How does an antibody get a grip on a surface where acids, bases, amides and hydrophobic side chains all sit close together? That is the problem posed by a largely helical site on our target, a RidA family protein from Pedobacter. Every structure here is a model, and every binding outcome is predicted from such models, not measured.

Here is the target: MDFKQTTMKKVKKSLLLLTLILFCSQAFAQQPAKAKKPFRDAVQAGGLLFVSGQLGLNSLVQGKDSFRDEVRNALGNVERILHENGLSLKNVVKVTVYLKKPKQFDVFNEVYLQQFSDPFPARTCVIVKDLVRHANIEISVVASTP

And here is the starting antibody Fv: VH: QVQLQESGPGLVKPSETLSLTCTVSGFSLSYFGIHWVRQAPGKGLEWLGVIYSDRDTSYNTPFTSRLTISVDTSKNQFSLKLSSVTAADTAVYYCARLEKGPGGHWGQGTLVTVSS VL: EIVLTQSPDFQSVTPKEKVTITCRASQSVLFNLHWYQQKPDQSPKLLIKHASELESGIPSRFSGSGSGTDFTLTINSLEAEDAATYYCQQLATSLWTFGQGTKLEIK

Co-folded model of the target and the binder:
Amino acid sequence: MDFKQTTMKKVKKSLLLLTLILFCSQAFAQQPAKAKKPFRDAVQAGGLLFVSGQLGLNSLVQGKDSFRDEVRNALGNVERILHENGLSLKNVVKVTVYLKKPKQFDVFNEVYLQQFSDPFPARTCVIVKDLVRHANIEISVVASTP
Amino acid sequence: QVQLQESGPGLVKPSETLSLTCTVSGFSLSYFGIHWVRQAPGKGLEWLGVIYSDRDTSYNTPFTSRLTISVDTSKNQFSLKLSSVTAADTAVYYCARLEKGPGGHWGQGTLVTVSS
Amino acid sequence: EIVLTQSPDFQSVTPKEKVTITCRASQSVLFNLHWYQQKPDQSPKLLIKHASELESGIPSRFSGSGSGTDFTLTINSLEAEDAATYYCQQLATSLWTFGQGTKLEIK
Repeated sequence: MDFKQTTMKKVKKSLLLLTLILFCSQAFAQQPAKAKKPFRDAVQAGGLLFVSGQLGLNSLVQGKDSFRDEVRNALGNVERILHENGLSLKNVVKVTVYLKKPKQFDVFNEVYLQQFSDPFPARTCVIVKDLVRHANIEISVVASTP
Repeated sequence: QVQLQESGPGLVKPSETLSLTCTVSGFSLSYFGIHWVRQAPGKGLEWLGVIYSDRDTSYNTPFTSRLTISVDTSKNQFSLKLSSVTAADTAVYYCARLEKGPGGHWGQGTLVTVSS
Repeated sequence: EIVLTQSPDFQSVTPKEKVTITCRASQSVLFNLHWYQQKPDQSPKLLIKHASELESGIPSRFSGSGSGTDFTLTINSLEAEDAATYYCQQLATSLWTFGQGTKLEIK
């Protein structure tokens, strides 16, 4: 009796988990095509890959240091797009950085040095009045393709 | 060329304050901060907190009321203070620069035993 | 807090075999995951940064893969010197965490 009850509880838990997995799989498979946007994440031309500006607002940021987390996320989105195109950050030849405040520059550099080392890409970093979606950073890159 | 060396007392009594120093060289404190990580005997790595190059700090949640991390840039020294210690704070304590892309640089660690 | 769960906790391994260690994050860390090797009485040593980038001076038999929540460290032809404890670590937020560790021992 106890063995059968325990087996039924395991079967019910397994069925619940399978239902959740199937629901999530169906949700992903049945997600409408992403809304068309007037730009691509990356465009290859002339031996170069041009990566559109990336924000860092794609995850929840917790704790005191939301700007550093935002920088890590923006660079992570760049890296994801590079990997989808068979490249890595080592292929980057140009980085363009948009910040909102001059004081953010040194903090940005600290995080940037986690990702880039010698030989460094060329870089432009400017301070702007505002960024879309109230972001604190936007990053685009150009990478060399083999 | 990057060097980090922890120092401090090996024995601390319960309820007292554990104080450690990390002396560093071979990198600019204008661009890099220091992390503190500990490892209790036979256990895994536990991140304690960080002080960044702009002197801002971030502490692991269980330690927010007991932990202070600071820097004296004129001496190239970082400090860790952990108040109200218990036997659970017995561990090897590391300072480390974990953010540089060419790899993490860790001190050799210093064992602190909390015992009466 | 982002929890990292490694598998297995322990594995007894034979030289020349392929070894795979996994790390699962409780929420996405994108590519912000490092792998460390720690031998007894030594400081941790960085092996893999950013999920898949081999650290300078690390043998090419080590590789990393994954993104988001699921990550793998692979040792393609185990050497005796690879007996150690391996940790994953996330740096996607200012509150960094480590996995619990995976100990590899030589049979």

Numbering runs sequentially along each chain. Antibody residues are marked heavy or light, and all others belong to the target. Each variant is compared with the parent, the best design so far.

At the outset, heavy CDR-H1 and CDR-H2 surround E110, with heavy D54 and D56 forming salt bridges to R68. CDR-H3 lies along L113 and Q114, while the light chain reaches R72, E79 and H83.

We begin in CDR-H3 with heavy P102F, and predicted affinity is lower. The proline only grazes S117. The variant has no reliable pose, so the contacts leave the loss unexplained.

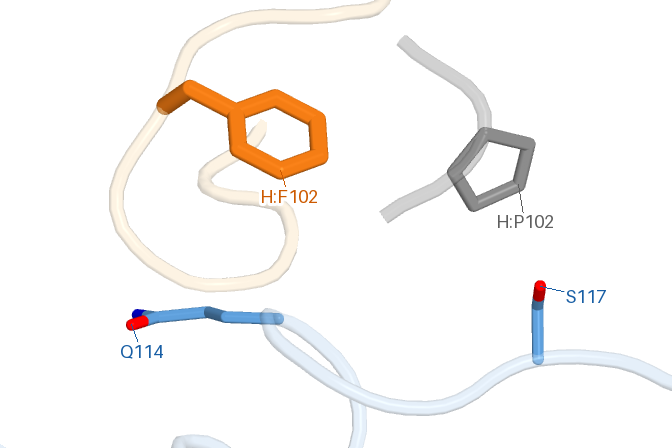
Heavy P102F is overlaid on the parent's pose, with the old side chain gray, the new one orange, and target Q114 and S117 blue. The close-ups each come from a single predicted structure, whose polar contacts are dashed; the description keeps to bonds found in a majority of the models.

Heavy S53T, in CDR-H2, underperforms in silico. The serine hydrogen-bonds to E110 through both backbone and side chain. Threonine keeps a hydroxyl, but its added methyl may disturb that geometry in this parent; the model is too uncertain to tell.

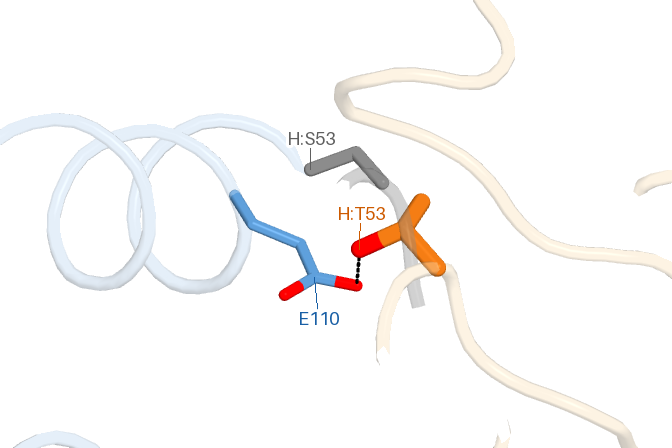
Heavy S53T is shown beside target E110.

Pairing heavy Y52F with light S94R lowers predicted affinity. Heavy Y52, in CDR-H2, rests against R68 and E110, while light S94, in CDR-L3, touches D65 and bonds to D69 through its backbone. Arginine might crowd that spot, but without a dependable pose we cannot assign the loss to either mutation.

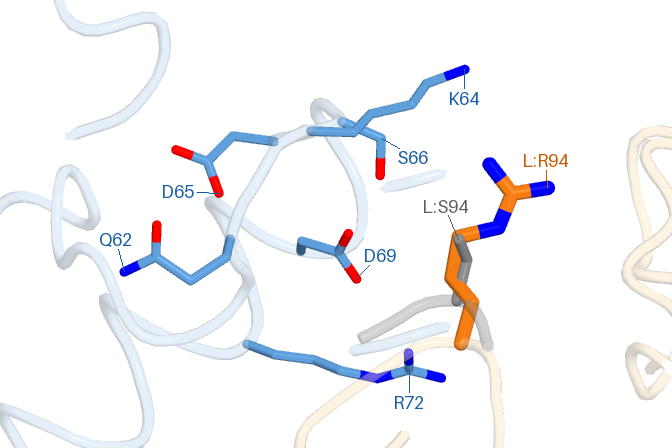
Light S94R appears among target Q62, K64, D65, S66, D69 and R72.

Now take heavy G33K with light F31Y/S94Y, which underperforms in silico. In the parent, the heavy G33 backbone bonds to E110, and light F31, in CDR-L1, lies across E79, R80 and H83. All three mutations add bulk, so crowding is plausible, though the new contacts are unresolved.

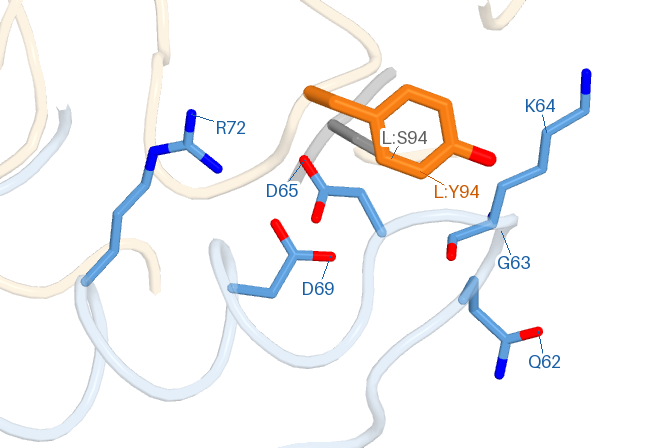
Light S94Y is superimposed on the parent's pose near target D65, D69 and R72.

With heavy E99A, in CDR-H3, predicted affinity is higher. The glutamate leans on Q114 but brings its negative charge close to E110. Alanine just brushes L113 and Q114, and its neighbor, heavy K100, gains a backbone-to-backbone hydrogen bond with L113. Relieving the repulsion probably lets the loop settle, which seems worth more than the lost packing. This variant becomes the parent.

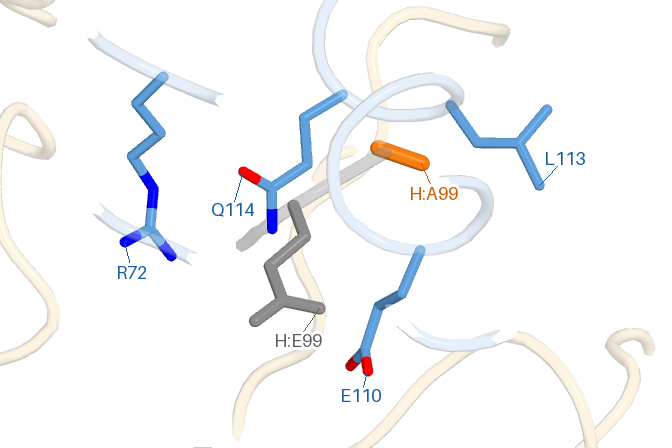
Heavy E99A is drawn with target R72, E110, L113 and Q114.

Light L30N, in CDR-L1, leaves predicted affinity about the same. Leucine contacts L60 and G76, whereas asparagine scarcely reaches G76. Light F31 also loses R80, but light N32 gains a hydrogen bond to Q115. These changes may roughly cancel, and we keep the leucine.

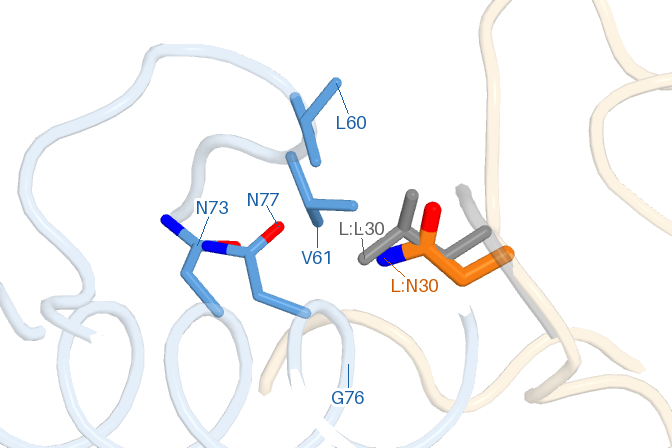
Light L30N is shown with target L60, V61, N73, G76 and N77.

Predicted affinity is far lower for heavy S53D. An acid replaces the hydroxyl that bonds to E110, and no convincing pose emerges. The likely reason is repulsion between carboxylates, the reverse of what we inferred for heavy E99A.

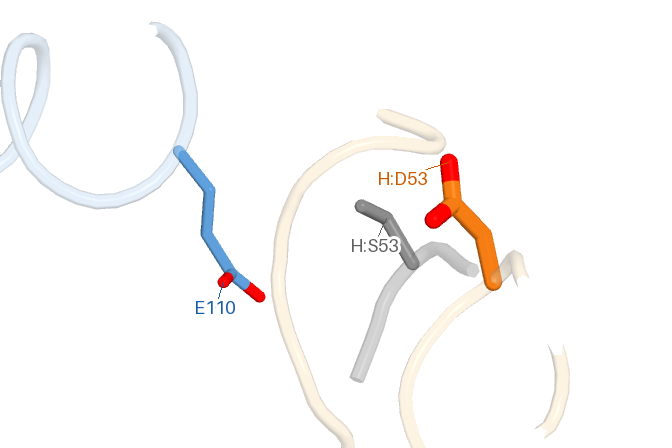
Heavy S53D appears next to target E110.

Heavy Y31L/P102F underperforms in silico. Heavy Y31, in CDR-H1, covers N109 and L113, while its replacement only skims E110. Heavy F102 does reach L113, where the proline had no steady contact. That gain apparently fails to make up for the missing tyrosine, although heavy P102F alone was also unfavorable in the starting design.

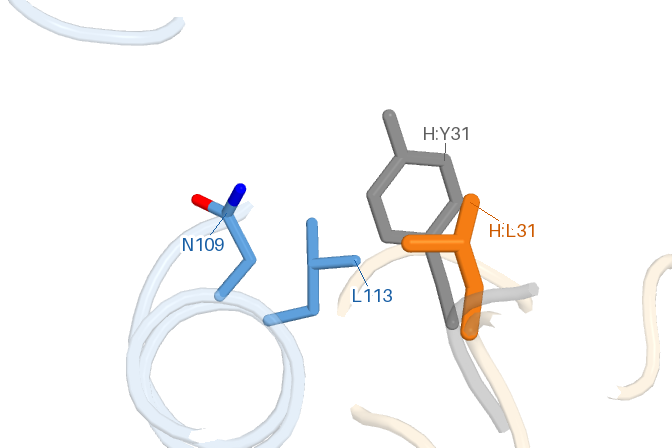
Heavy Y31L is pictured with target N109 and L113.

What about heavy Y31R on its own? It underperforms in silico by a wide margin. The model cannot place this variant with confidence, but a flexible, charged side chain is presumably a poor substitute for a flat ring against N109 and L113.

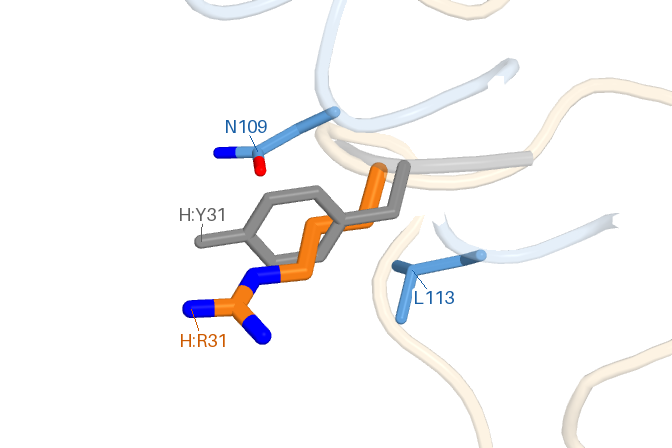
Heavy Y31R is drawn beside target N109 and L113.

For heavy Y31I/F32Y/K100Y, predicted affinity is much lower. Both original CDR-H1 rings contact L113. Heavy K100 runs along Q114, Q115 and F116 and hydrogen-bonds to the backbones of L113 and Q115. The variant has no trustworthy pose, and any of the three mutations could upset this closely fitted region.

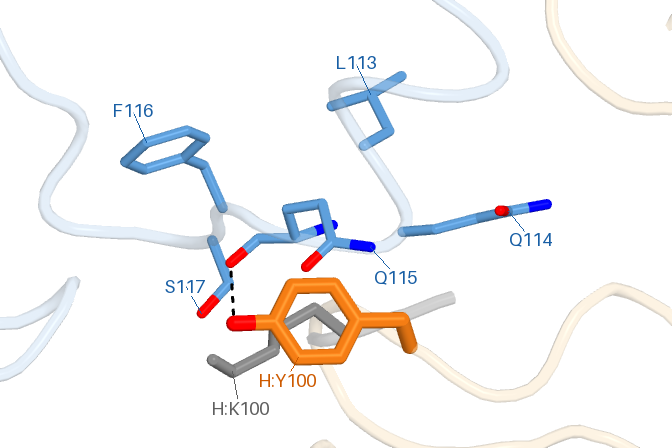
Heavy K100Y is shown along target L113 through S117.

Heavy P102F together with light L91Y strongly outperforms the parent in silico. Heavy F102 now rests on L113 and F120, a hydrophobic pair well suited to a phenyl ring. In CDR-L3, light L91Y trades a backbone hydrogen bond to R72 for packing against Q114.

Around them, CDR-H3 engages more fully. Heavy L98 gains a backbone bond to Q114, heavy G101 gains one to L113, and heavy K100 reaches S117. Meanwhile light F31 loses R80, and light S94 loses its bond to D69. Heavy P102F appeared in two losing variants, so perhaps light Y91 helps seat the loop where the phenylalanine is useful. No variant tests light L91Y alone, however, so the credit goes to the pair, and both are carried forward.

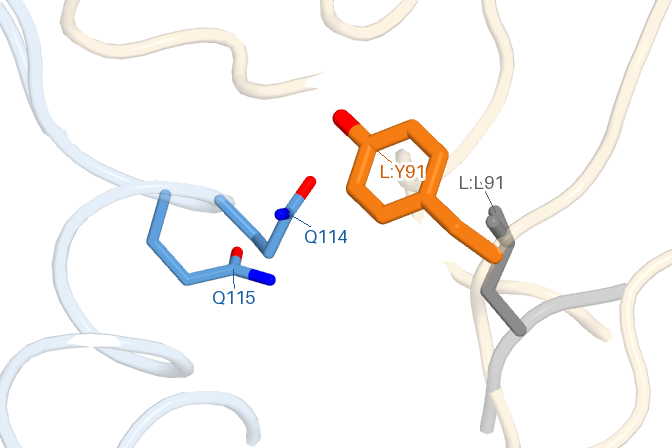
Light L91Y appears with target Q114 and Q115.

Heavy Y52K gives far lower predicted affinity. Lysine might seem a good partner for E110, but the tyrosine also lies against R68. With no reliable pose, we can only suspect lost ring packing and repulsion from that arginine.

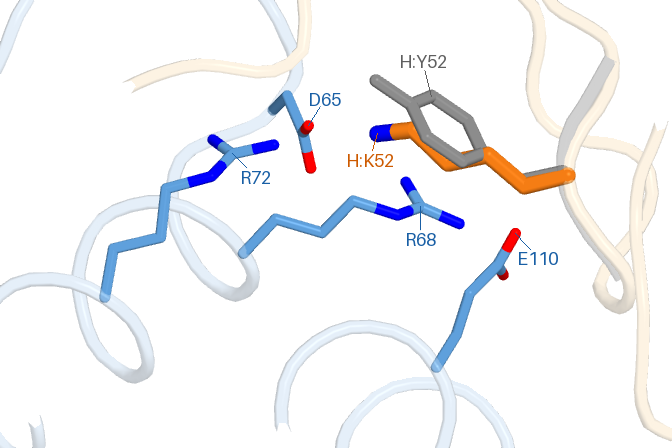
Heavy Y52K is overlaid on the parent's pose among target D65, R68, R72 and E110.

The opposite charge, heavy Y52D, also underperforms badly in silico. Its contacts are uncertain, but aspartate removes the ring and could repel E110. Since both charges fare poorly, this position probably needs a neutral, broad surface that can lie against an acid and a base at once.

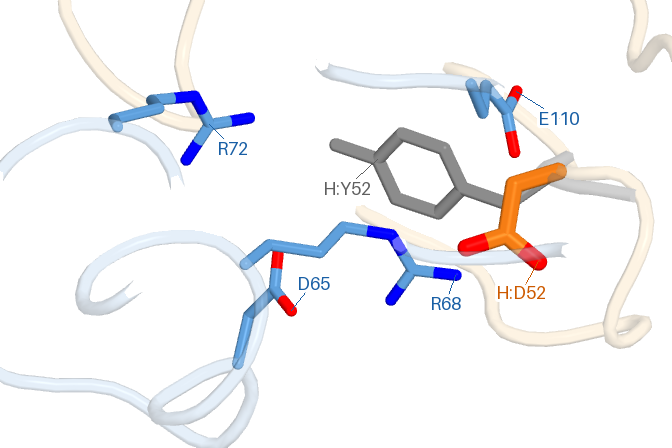
Heavy Y52D is set on the parent's pose with target D65, R68, R72 and E110.

Combine heavy G101I with light H50Q/T93W, and predicted affinity is far lower. Heavy G101 bonds backbone to backbone with L113 and F116, a close approach that isoleucine could obstruct. Light H50, in CDR-L2, hydrogen-bonds to E79, and light T93, in CDR-L3, grazes R72. The variant finds no clear pose, and we cannot separate the three effects.

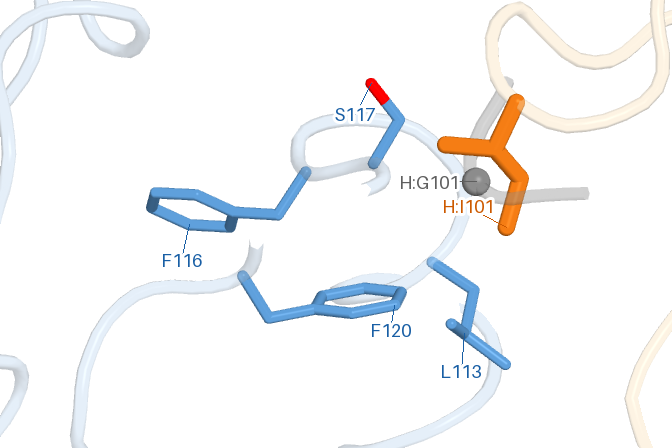
Heavy G101I is pictured near target L113, F116, S117 and F120.

Heavy Y52F/S53T with light F31Y outperforms the parent in silico. Heavy F52 keeps the packing against R68 and E110, suggesting that the ring matters more than its hydroxyl. Heavy T53 gives up the side-chain hydrogen bond to E110, retains the backbone one, and nestles against D106 and E110. Light Y31 still covers E79 and H83 and adds a hydrogen bond to H83, while light L30 loses contact with G76.

Notice that each of these mutations has appeared in a losing variant, heavy S53T even by itself. Their value may depend on their neighbors, or one gain may cover another's cost. All three enter the parent.

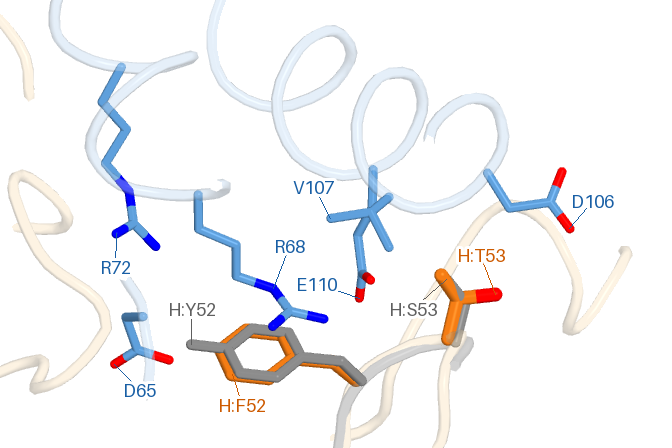
Heavy Y52F/S53T is drawn with target D65, R68, R72, D106, V107 and E110.

With light T93W alone, predicted affinity is much lower. The threonine hardly touches R72, so lost contact explains little, and the variant's pose is uncertain. There may simply be no room for an indole, which could also have hurt the earlier combination containing it.

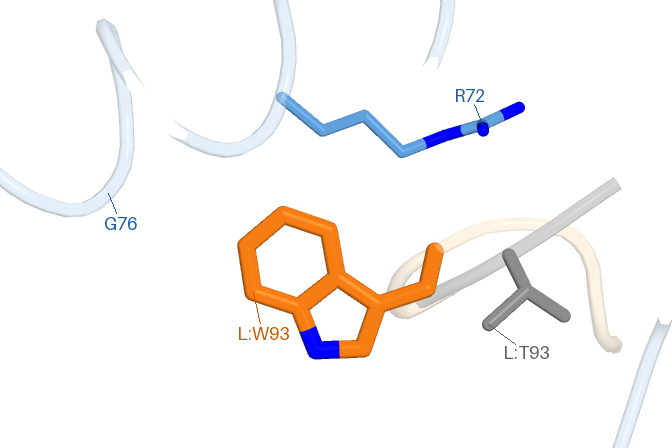
Light T93W is shown near target R72 and G76.

The best design overall therefore carries heavy Y52F/S53T/E99A/P102F and light F31Y/L91Y. Its predicted affinity is far higher than that of the start, and its interface is modeled with confidence.

Here is its sequence: VH: QVQLQESGPGLVKPSETLSLTCTVSGFSLSYFGIHWVRQAPGKGLEWLGVIFTDRDTSYNTPFTSRLTISVDTSKNQFSLKLSSVTAADTAVYYCARLAKGFGGHWGQGTLVTVSS VL: EIVLTQSPDFQSVTPKEKVTITCRASQSVLYNLHWYQQKPDQSPKLLIKHASELESGIPSRFSGSGSGTDFTLTINSLEAEDAATYYCQQYATSLWTFGQGTKLEIK

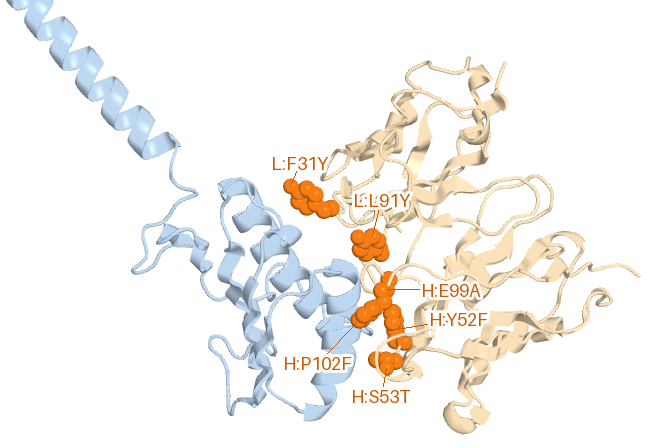
The whole final complex has the target in pale blue, the antibody in pale orange, and side chains that differ from the start as orange spheres.

So what does this target want? Around E110, the predictions favor neutral partners: backbone hydrogen bonds from heavy G33 and T53, an aromatic ring at heavy 52, and alanine over glutamate at heavy 99. Acids find their place facing R68, at heavy 54 and 56.

Along L113 to F120, they favor rings at heavy 31 and 32, heavy F102 paired with light Y91, and a CDR-H3 whose K100 and G101 bond closely to the target backbone. Light Y31 and H50 supply rings that can also hydrogen-bond, to H83 and E79 respectively.

The predictions argue against acids near E110, either charge at heavy 52, loss of the ring at heavy 31, and tryptophan at light 93. They also favor judging mutations in context, since one that loses alone can still belong to a better combination.